The starting design was a 120-residue nanobody that set all three of its CDR loops against a blue (type 1) copper domain-containing protein. All structures and changes in binding described here were computed, and none was checked by experiment.

Target: MRRRDFLASVGGTAVAVSVAGCSSSGGTGTSENEYDIGMSTSAFRPAEFAVAPGTTVVWRNTSGTAHTVTAYDDQIPDSADFFASGDFDSTEAASDAWLQNRGGAIEGGATYEHTFTVPGTYEYFCVPHEGAGMVGTIEVTENATRTPKDPGTDTDGTAIGTE

Starting nanobody: QVQLQESGGGLVQPGGSLRLSCAASGSIFSLLLMGWYRQTPGNQRELVATIKVSGIKKYADSLKGRFTISRENAENTVYLQMNSLKPEDTAIYYCKYIYTDRSATLYEYWGQGTQVTVSS

This is the structural model for those sequences.
């Protein structure tokens, strides 16, 4: 079965759809080549991602350059756990660790995971590429299923409406 | 290549204020940190303040409350507002920029320094 042809043949093969559903239920990021968010040269893909509470999100570095996943500790729900690759306790600690010795590095092909339990909006970034706009958003809502947000929502600094 | 231009140093009386600025020219792919350090003769360069692109600020403990670091939102310019200046603040003040290229390689650049003199 060809990976790229799977999408084109999904309409013709109903059994494959049900198997894919079972495979994705784990959400732990340990399945072969499964991940939720890719890290390209300077972007999270998708930049916006929605999940239900209790979901483990998997990032994979799909590029040849090192990245981090680092929460903005003032841009996550008040009761939520902080998260950073390298398991640092704050945005400052994670950023300092990168500047000092590349702390938190996710090398090409490697993964990072975090389980989201508190509903709300989580903003995060890549330390070395924040200045190039490498930022992302996780929406944790009771009704969500591992789906990217619509293209009309942009984490790169363009607001759709006014506040 | 990145070049740093410092300005705003000079002579001031105790209790006075100065505002230092540092602007970068050249191409920067991903700016991470801008900051100010100072050096007195015979001593190592010491932290004054830094600001990360994320907005995180850090100050030397002894200077918190008197000095404020800020940046221009759309420019590669960093400022140091220095208030309630004391003779012990007399030093050469250096700006520093840290940035990365597409390969996440870090580059650290220093300005030439600007003299701040607080006469007693």
């Amino acid at each position: 079965m060809r990976r790229r042809d799977f999408l084109a043949s999904v309409g013709g093969t109903a059994v494959a759809v049900s198997v894919a559903g079972c495979s994705s239920s784990g959400g732990t990021g340990t399945s072969e080549n499964e991940y939720d968010i890719g890290m390209s040269t300077s972007a999270f893909r998708p930049a916006e991602f929605a999940v239900a509470p209790g979901t483990t999100v998997v990032w994979r570095n799909t590029s040849g350059t090192a990245h981090t996943v680092t929460a903005y500790d003032d841009q996550i729900p008040d009761s939520a756990d902080f998260f950073a690759s390298g398991d640092f306790d704050s945005t400052e600690a994670a950023s300092d660790a990168w500047l000092q010795n590349r702390g938190g590095a996710i090398e090409g092909g490697a993964t990072y995971e975090h389980t989201f339990t508190v509903p709300g909006t989580y903003e995060y970034f890549c330390v070395p590429h924040e200045g190039a706009g490498m930022v992302g958003t996780i929406e944790v809502t009771e009704n969500a299923t591992r789906t990217p947000k619509d293209p009309g929502t942009d984490t790169d600094g363009t607001a759709i409406g006014t506040e | 290549q990145v070049q740093l231009q410092e300005s705003g140093g000079g002579l001031v009386q105790p209790g006075g204020s100065l505002r230092l600025s540092c602007a970068a020219s050249g191409s920067i792919f991903s700016l991470l940190l801008m900051g100010w350090y100072r050096q007195t003769p015979g001593n190592q360069r010491e932290l004054v303040a830094t600001i990360k692109v994320s907005g995180i600020k850090k100050y030397a403990d002894s200077l918190k409350g008197r000095f404020t670091i800020s940046r221009e939102n759309a420019e590669n310019t960093v400022y140091l507002q220095m208030n309630s200046l004391k003779p012990e603040d007399t030093a050469i003040y250096y700006c520093k920029y840290i940035y990365t290229d597409r390969s996440a390689t870090l580059y650290e650049y220093w300005g030439q320094g600007t003299q701040v003199t607080v006469s007693s």

CDR1 lay along the target's P128–A132 stretch, where a loop ran into a short helix. CDR2 reached from target E130 to the helix bearing T91, E92, S95 and D96, forming a salt bridge between binder K52 and target D96. CDR3 covered target W98, L99 and P128 and extended to the loop residues T41 and T65. Each new design was made from, and compared with, the best one so far, called the template.

## Design 1: S30Y and L32G

In CDR1, S30 had hydrogen-bonded to the backbone of target P128, G131 and A132, while L32 had rested on target L99 and P128. Replacing them with tyrosine and glycine was predicted to weaken binding greatly, and no reliable pose emerged. The ring probably did not fit the serine's niche, and glycine offered no hydrophobic side chain.

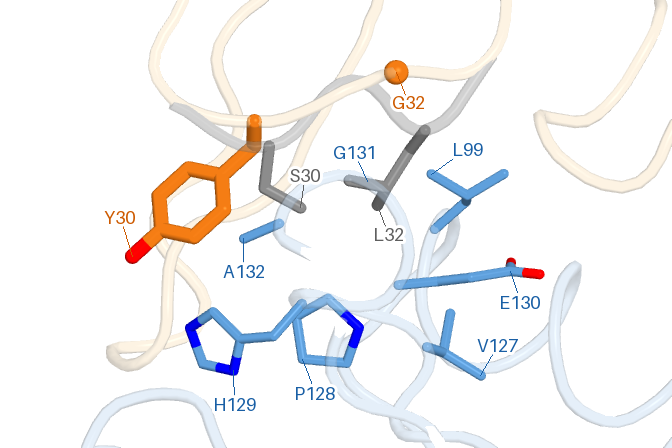
S30Y and L32G overlaid on the template's pose, with old side chains gray, new ones orange, and target residues, including L99 and P128–A132, blue. In every panel, a dashed line is a polar contact in that particular model; the text goes by what most predictions agree on, which may be fewer bonds.

## Design 2: L33S and L106G

L33 in CDR1 had only grazed target L99, whereas L106 in CDR3 had packed against it. Shortening both was predicted to weaken binding. Neither new residue kept a steady contact. Serine may have unsettled CDR1, or glycine may have loosened CDR3.

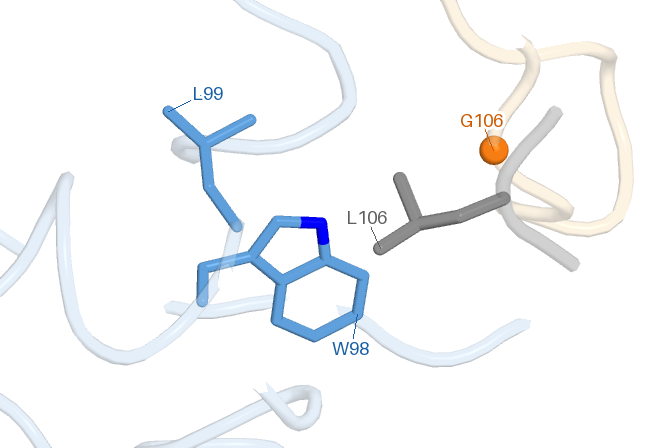
L106G beside target W98 and L99.

## Design 3: S30R and L106G

Arginine replaced the serine held against target P128–A132, and L106 again gave up the side chain that met target L99. Predicted binding weakened sharply, and the nanobody could not be placed with confidence. Because design 2 had kept a pose with L106G, suspicion fell on the bulky arginine.

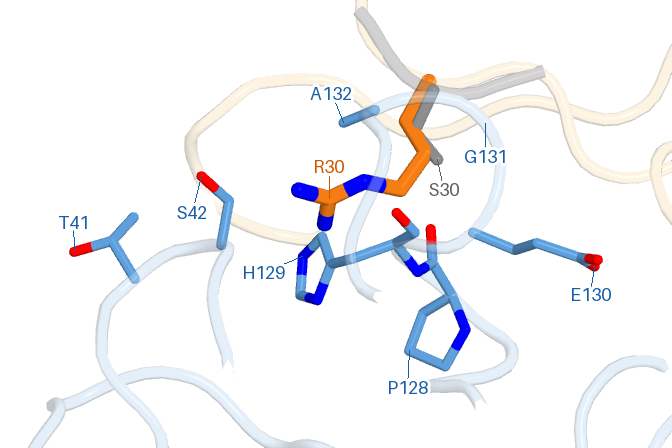
S30R overlaid on the template's pose, near target T41, S42 and P128–A132.

## Design 4: L33V and V53R

L33 had brushed target L99, and V53 in CDR2 had lain against target E130. Together, the substitutions were predicted to weaken binding severely. Arginine might have been expected to pair with the glutamate, but no dependable pose supported that idea or showed which change was responsible.

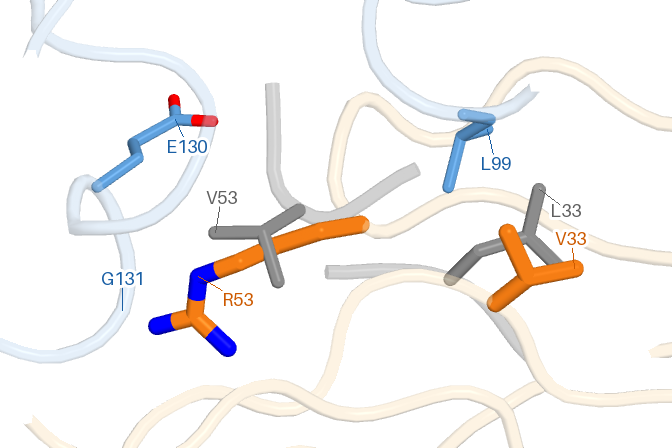
V53R and L33V with target L99, E130 and G131.

## Design 5: L33D and K52R

K52 had touched target S95 and formed the salt bridge to D96, while L33 had sat at the edge of target L99. A large weakening of binding was predicted, with no settled pose. Arginine preserved the charge but perhaps not the geometry, and aspartate may have been unwelcome near an acidic target helix.

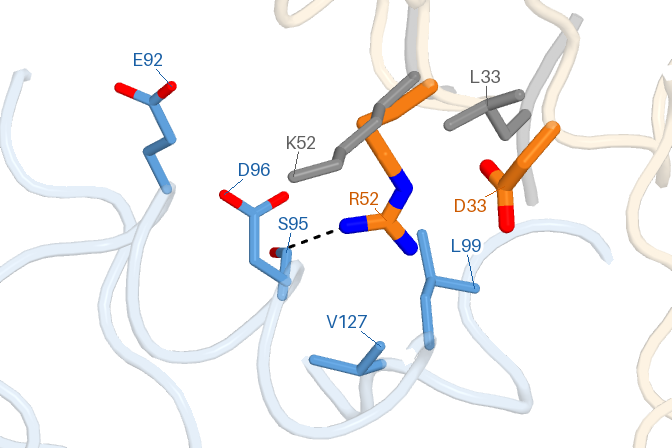
K52R and L33D near target E92, S95, D96 and L99.

## Design 6: L31F and R102F

L31 in CDR1 had scarcely reached target G131. In CDR3, binder R102 had leaned on target T41 and made a backbone hydrogen bond to T65. Phenylalanine at both positions was predicted to weaken binding markedly. The rings may have been hard to accommodate, although the pose was too uncertain to tell.

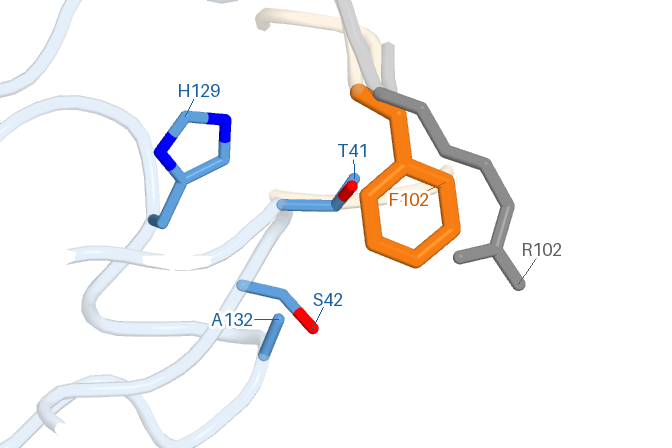
Binder R102F near target T41, S42, H129 and A132.

## Design 7: L31Y, S54K, I98L and R102L

These substitutions spanned all three loops. L31 had skimmed target G131, the backbone of S54 had bonded to target E130, I98 had met target L99, and binder R102 had contacted target T41 and T65. The combination was predicted to weaken binding greatly. With no trustworthy pose, the cause could not be assigned.

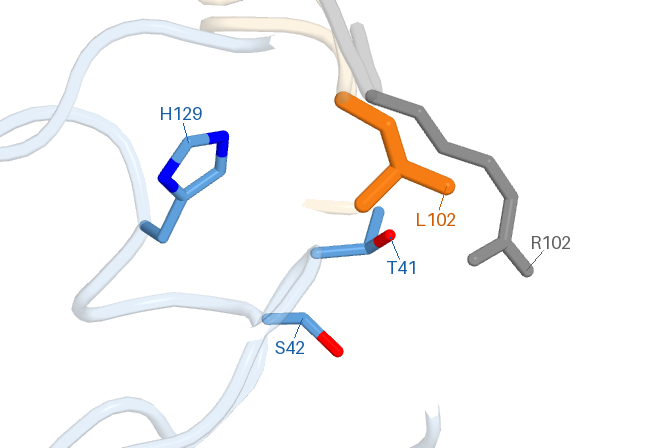
Binder R102L near target T41, S42 and H129.

## Design 8: L32I and S103G

L32 had covered target L99 and P128, and S103 in CDR3 had bonded through its backbone to target T65. This pair was predicted to strengthen binding, and the design became the template.

I32 and G103 kept those contacts, while binder A104 lost a backbone hydrogen bond to target T65, so the contacts did not explain the gain. Isoleucine may have fitted the hydrophobic patch better, or glycine may have eased the turn of CDR3.

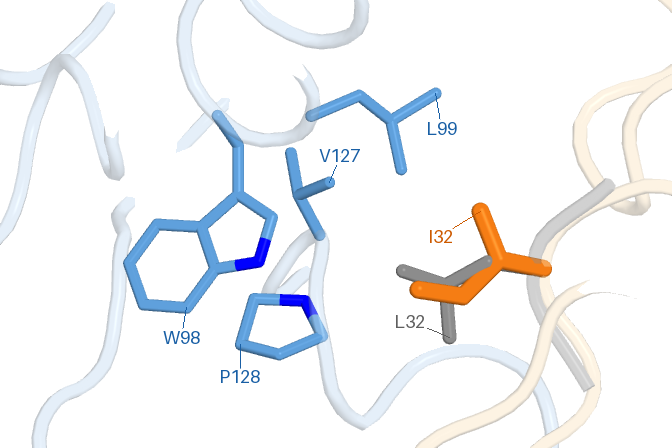
L32I with target W98, L99, V127 and P128.

## Design 9: G55I and A104G

G55 in CDR2 had made no lasting contact, whereas A104 had nestled against target W98 and P128. The substitutions were predicted to weaken binding.

I55 found no steady partner, and G104 only grazed target T65. Binder V53 and I98 gained packing, but F29 lost contact with target S42, I56 lost target E92, and T100 lost its hydrogen bond to target P128. Removing the side chain beside target W98 plausibly contributed, as might strain from replacing the CDR2 glycine.

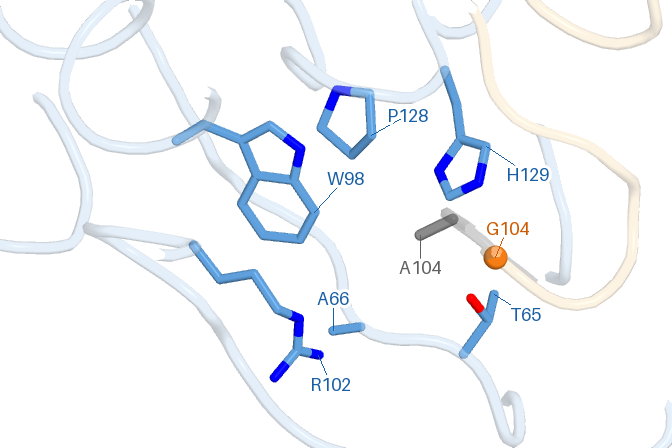
A104G among target T65, A66, W98 and P128.

## Design 10: R102I and A104D

In the template, binder R102 had rested on target T41, with backbone hydrogen bonds to T65 and H129, and A104 had touched target W98 and P128. Isoleucine and aspartate were predicted to strengthen binding, and both were carried forward.

I102 stayed on target T41. D104 kept contact with target W98, hydrogen-bonded to T65 and the backbone of A66, and formed a salt bridge with the target's own R102. Binder G103 switched its backbone bond from target T65 to H129, and T100 lost its bond to target P128. Charge complementarity was a likely reason for the gain, since both substitutions made CDR3 more negative near a target arginine.

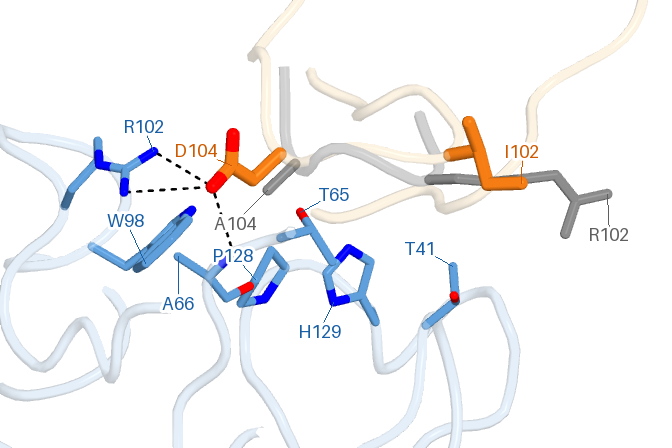
A104D and R102I with target T41, T65, A66, W98 and R102.

## Design 11: I32S and I56R

I32 had packed against target L99 and P128, and I56 in CDR2 against target T91 and E92. Making both polar was predicted to weaken binding drastically and left no credible pose. Serine probably covered the hydrophobic patch poorly, and any attraction between arginine and target E92 apparently did not compensate.

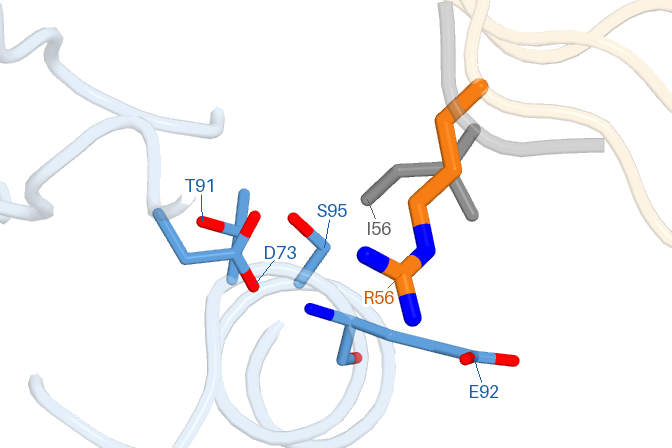
I56R overlaid on the template's pose, near target D73, T91, E92 and S95.

## Design 12: S30H and V53R

S30 had gripped the backbone of target P128, G131 and A132, with binder V53 resting on target E130. Much weaker binding was predicted, and the pose was unresolved. Both substitutions added bulk against the same short target segment, which suggested crowding.

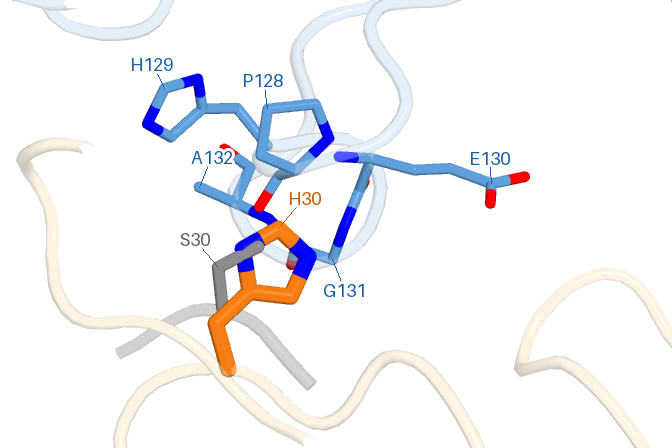
S30H beside target P128–A132.

## Design 13: S30R and D101G

The serine bonded to target P128–A132 again became arginine, this time alongside a change at D101, a CDR3 residue in glancing contact with target H129. The pair was predicted to weaken binding greatly, with no reliable placement. S30R had now fared similarly with different partners, which implicated it without isolating it.

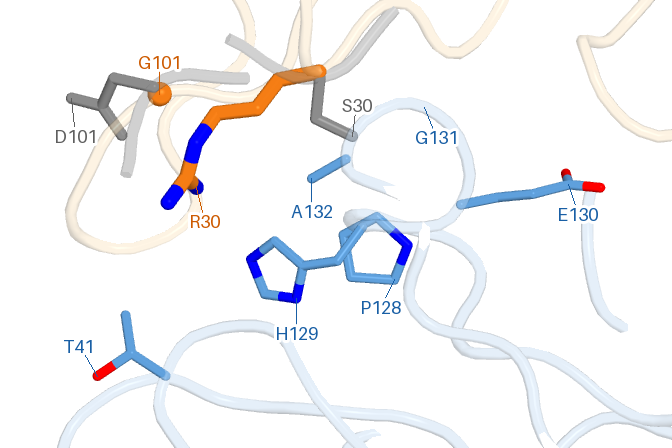
S30R and D101G with target T41 and P128–A132.

## Design 14: S54G and I56T

The backbone of S54 had bonded to target E130, and I56 had spanned target T91 and E92. Trimming both side chains was predicted to weaken binding severely.

G54 kept the bond, but T56 reached only target E92, and the nanobody shifted. New contacts, including a salt bridge from K52 to target E92, appeared as S30 lost its packing on target G131 and its bond to A132. The original CDR2 residues may therefore have helped hold CDR1 in register.

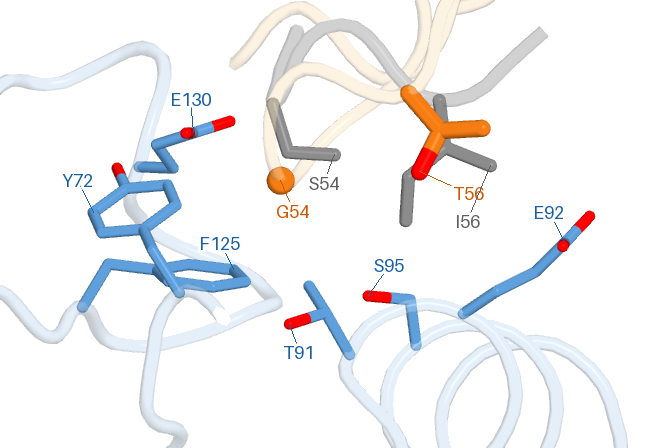
S54G and I56T with target Y72, T91, E92, F125 and E130.

## Design 15: S30E and I102S

S30 had been tucked against target P128–A132, and I102 had lain on target T41. Predicted binding weakened steeply, and no convincing pose was found. Glutamate was probably too long for the serine's site and may have been repelled by target E130, while serine at 102 offered less nonpolar surface.

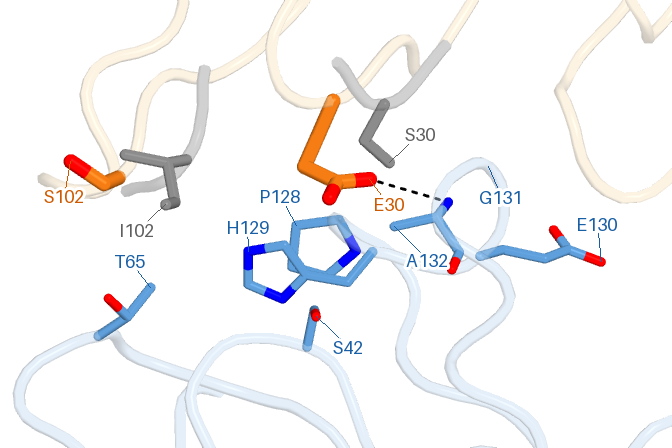
S30E and I102S with target S42, T65 and P128–A132.

## Design 16: V53L, K57I, T100S and L106T

In CDR2, V53 had touched target E130, and K57 had lacked a steady partner. In CDR3, T100 had met target P128, and L106 target L99. Together the substitutions were predicted to strengthen binding, and all entered the template.

L53 and S100 preserved their predecessors' packing, I57 still had no steady contact, and T106 only brushed target W98 and L99. Binder I102 gained a backbone hydrogen bond to target H129. CDR3 may have settled more favorably, but no single substitution could be credited.

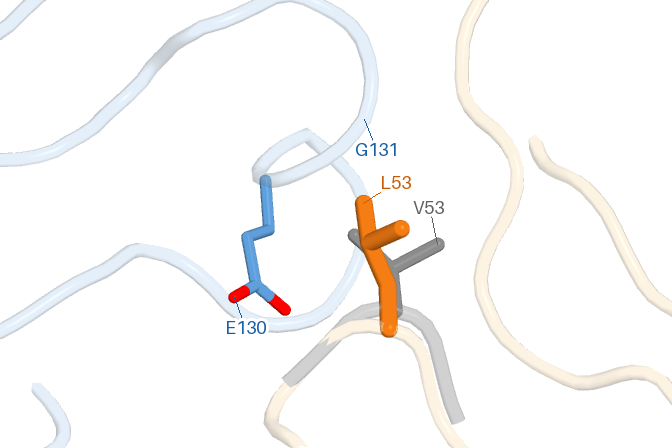
V53L beside target E130 and G131.

## Design 17: S54T and G103Y

In the new template, S54 had packed against target Y72 and F125 while bonding to E130, and the backbone of G103 had bonded to target H129. Enlarging both residues was predicted to weaken binding greatly.

T54 retained only target F125, and Y103 barely reached target T65. Both backbone hydrogen bonds were gone, possibly because the larger side chains kept the loops from adopting their earlier shapes.

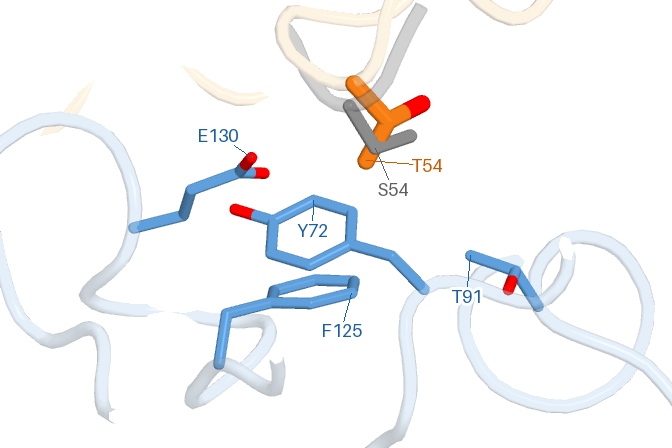
S54T among target Y72, T91, F125 and E130.

## What the predictions favored

Design 16 was the best overall and was predicted to bind far more strongly than the starting nanobody, with a confidently modelled interface. It carried L32I, V53L, K57I, T100S, R102I, S103G, A104D and L106T.

Final nanobody: QVQLQESGGGLVQPGGSLRLSCAASGSIFSLILMGWYRQTPGNQRELVATIKLSGIIKYADSLKGRFTISRENAENTVYLQMNSLKPEDTAIYYCKYIYSDIGDTTYEYWGQGTQVTVSS

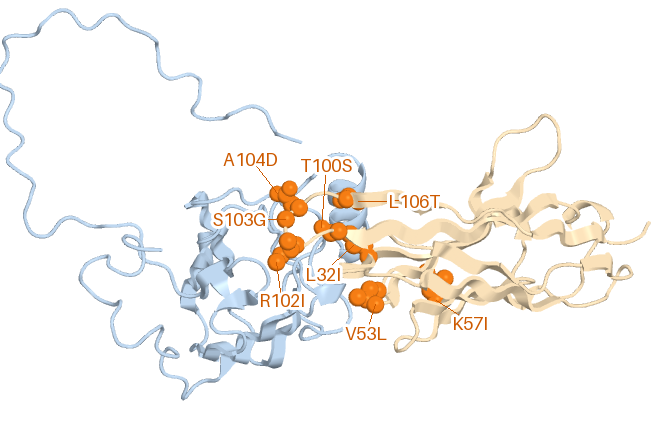
The final complex, with the target pale blue, the binder pale orange, and side chains that differ from the start as orange spheres.

Because substitutions always came in groups, preferences at single positions remained inferences. In CDR1, the predictions favored a small hydrogen-bonding serine at 30 against the target's P128–A132 backbone, and an aliphatic side chain at 32 over target L99 and P128. In CDR2, they favored aliphatic residues at 53 and 56, serine at 54, and lysines at 52 and 58 facing the acidic helix, where both paired with target D96 and K58 also with E92. In CDR3, they favored isoleucine at 102 on target T41, glycine at 103 beside target H129, and aspartate at 104 opposite target R102.

The changes to avoid, on these predictions, were larger residues at binder position 30, aromatic rings at 31, replacement of L33 or S54, arginine at 53, polar residues at 56, and glycine or serine at 32. The target appeared to want closely fitted loops that could bond to its backbone, supported by aliphatic packing and a few complementary charges.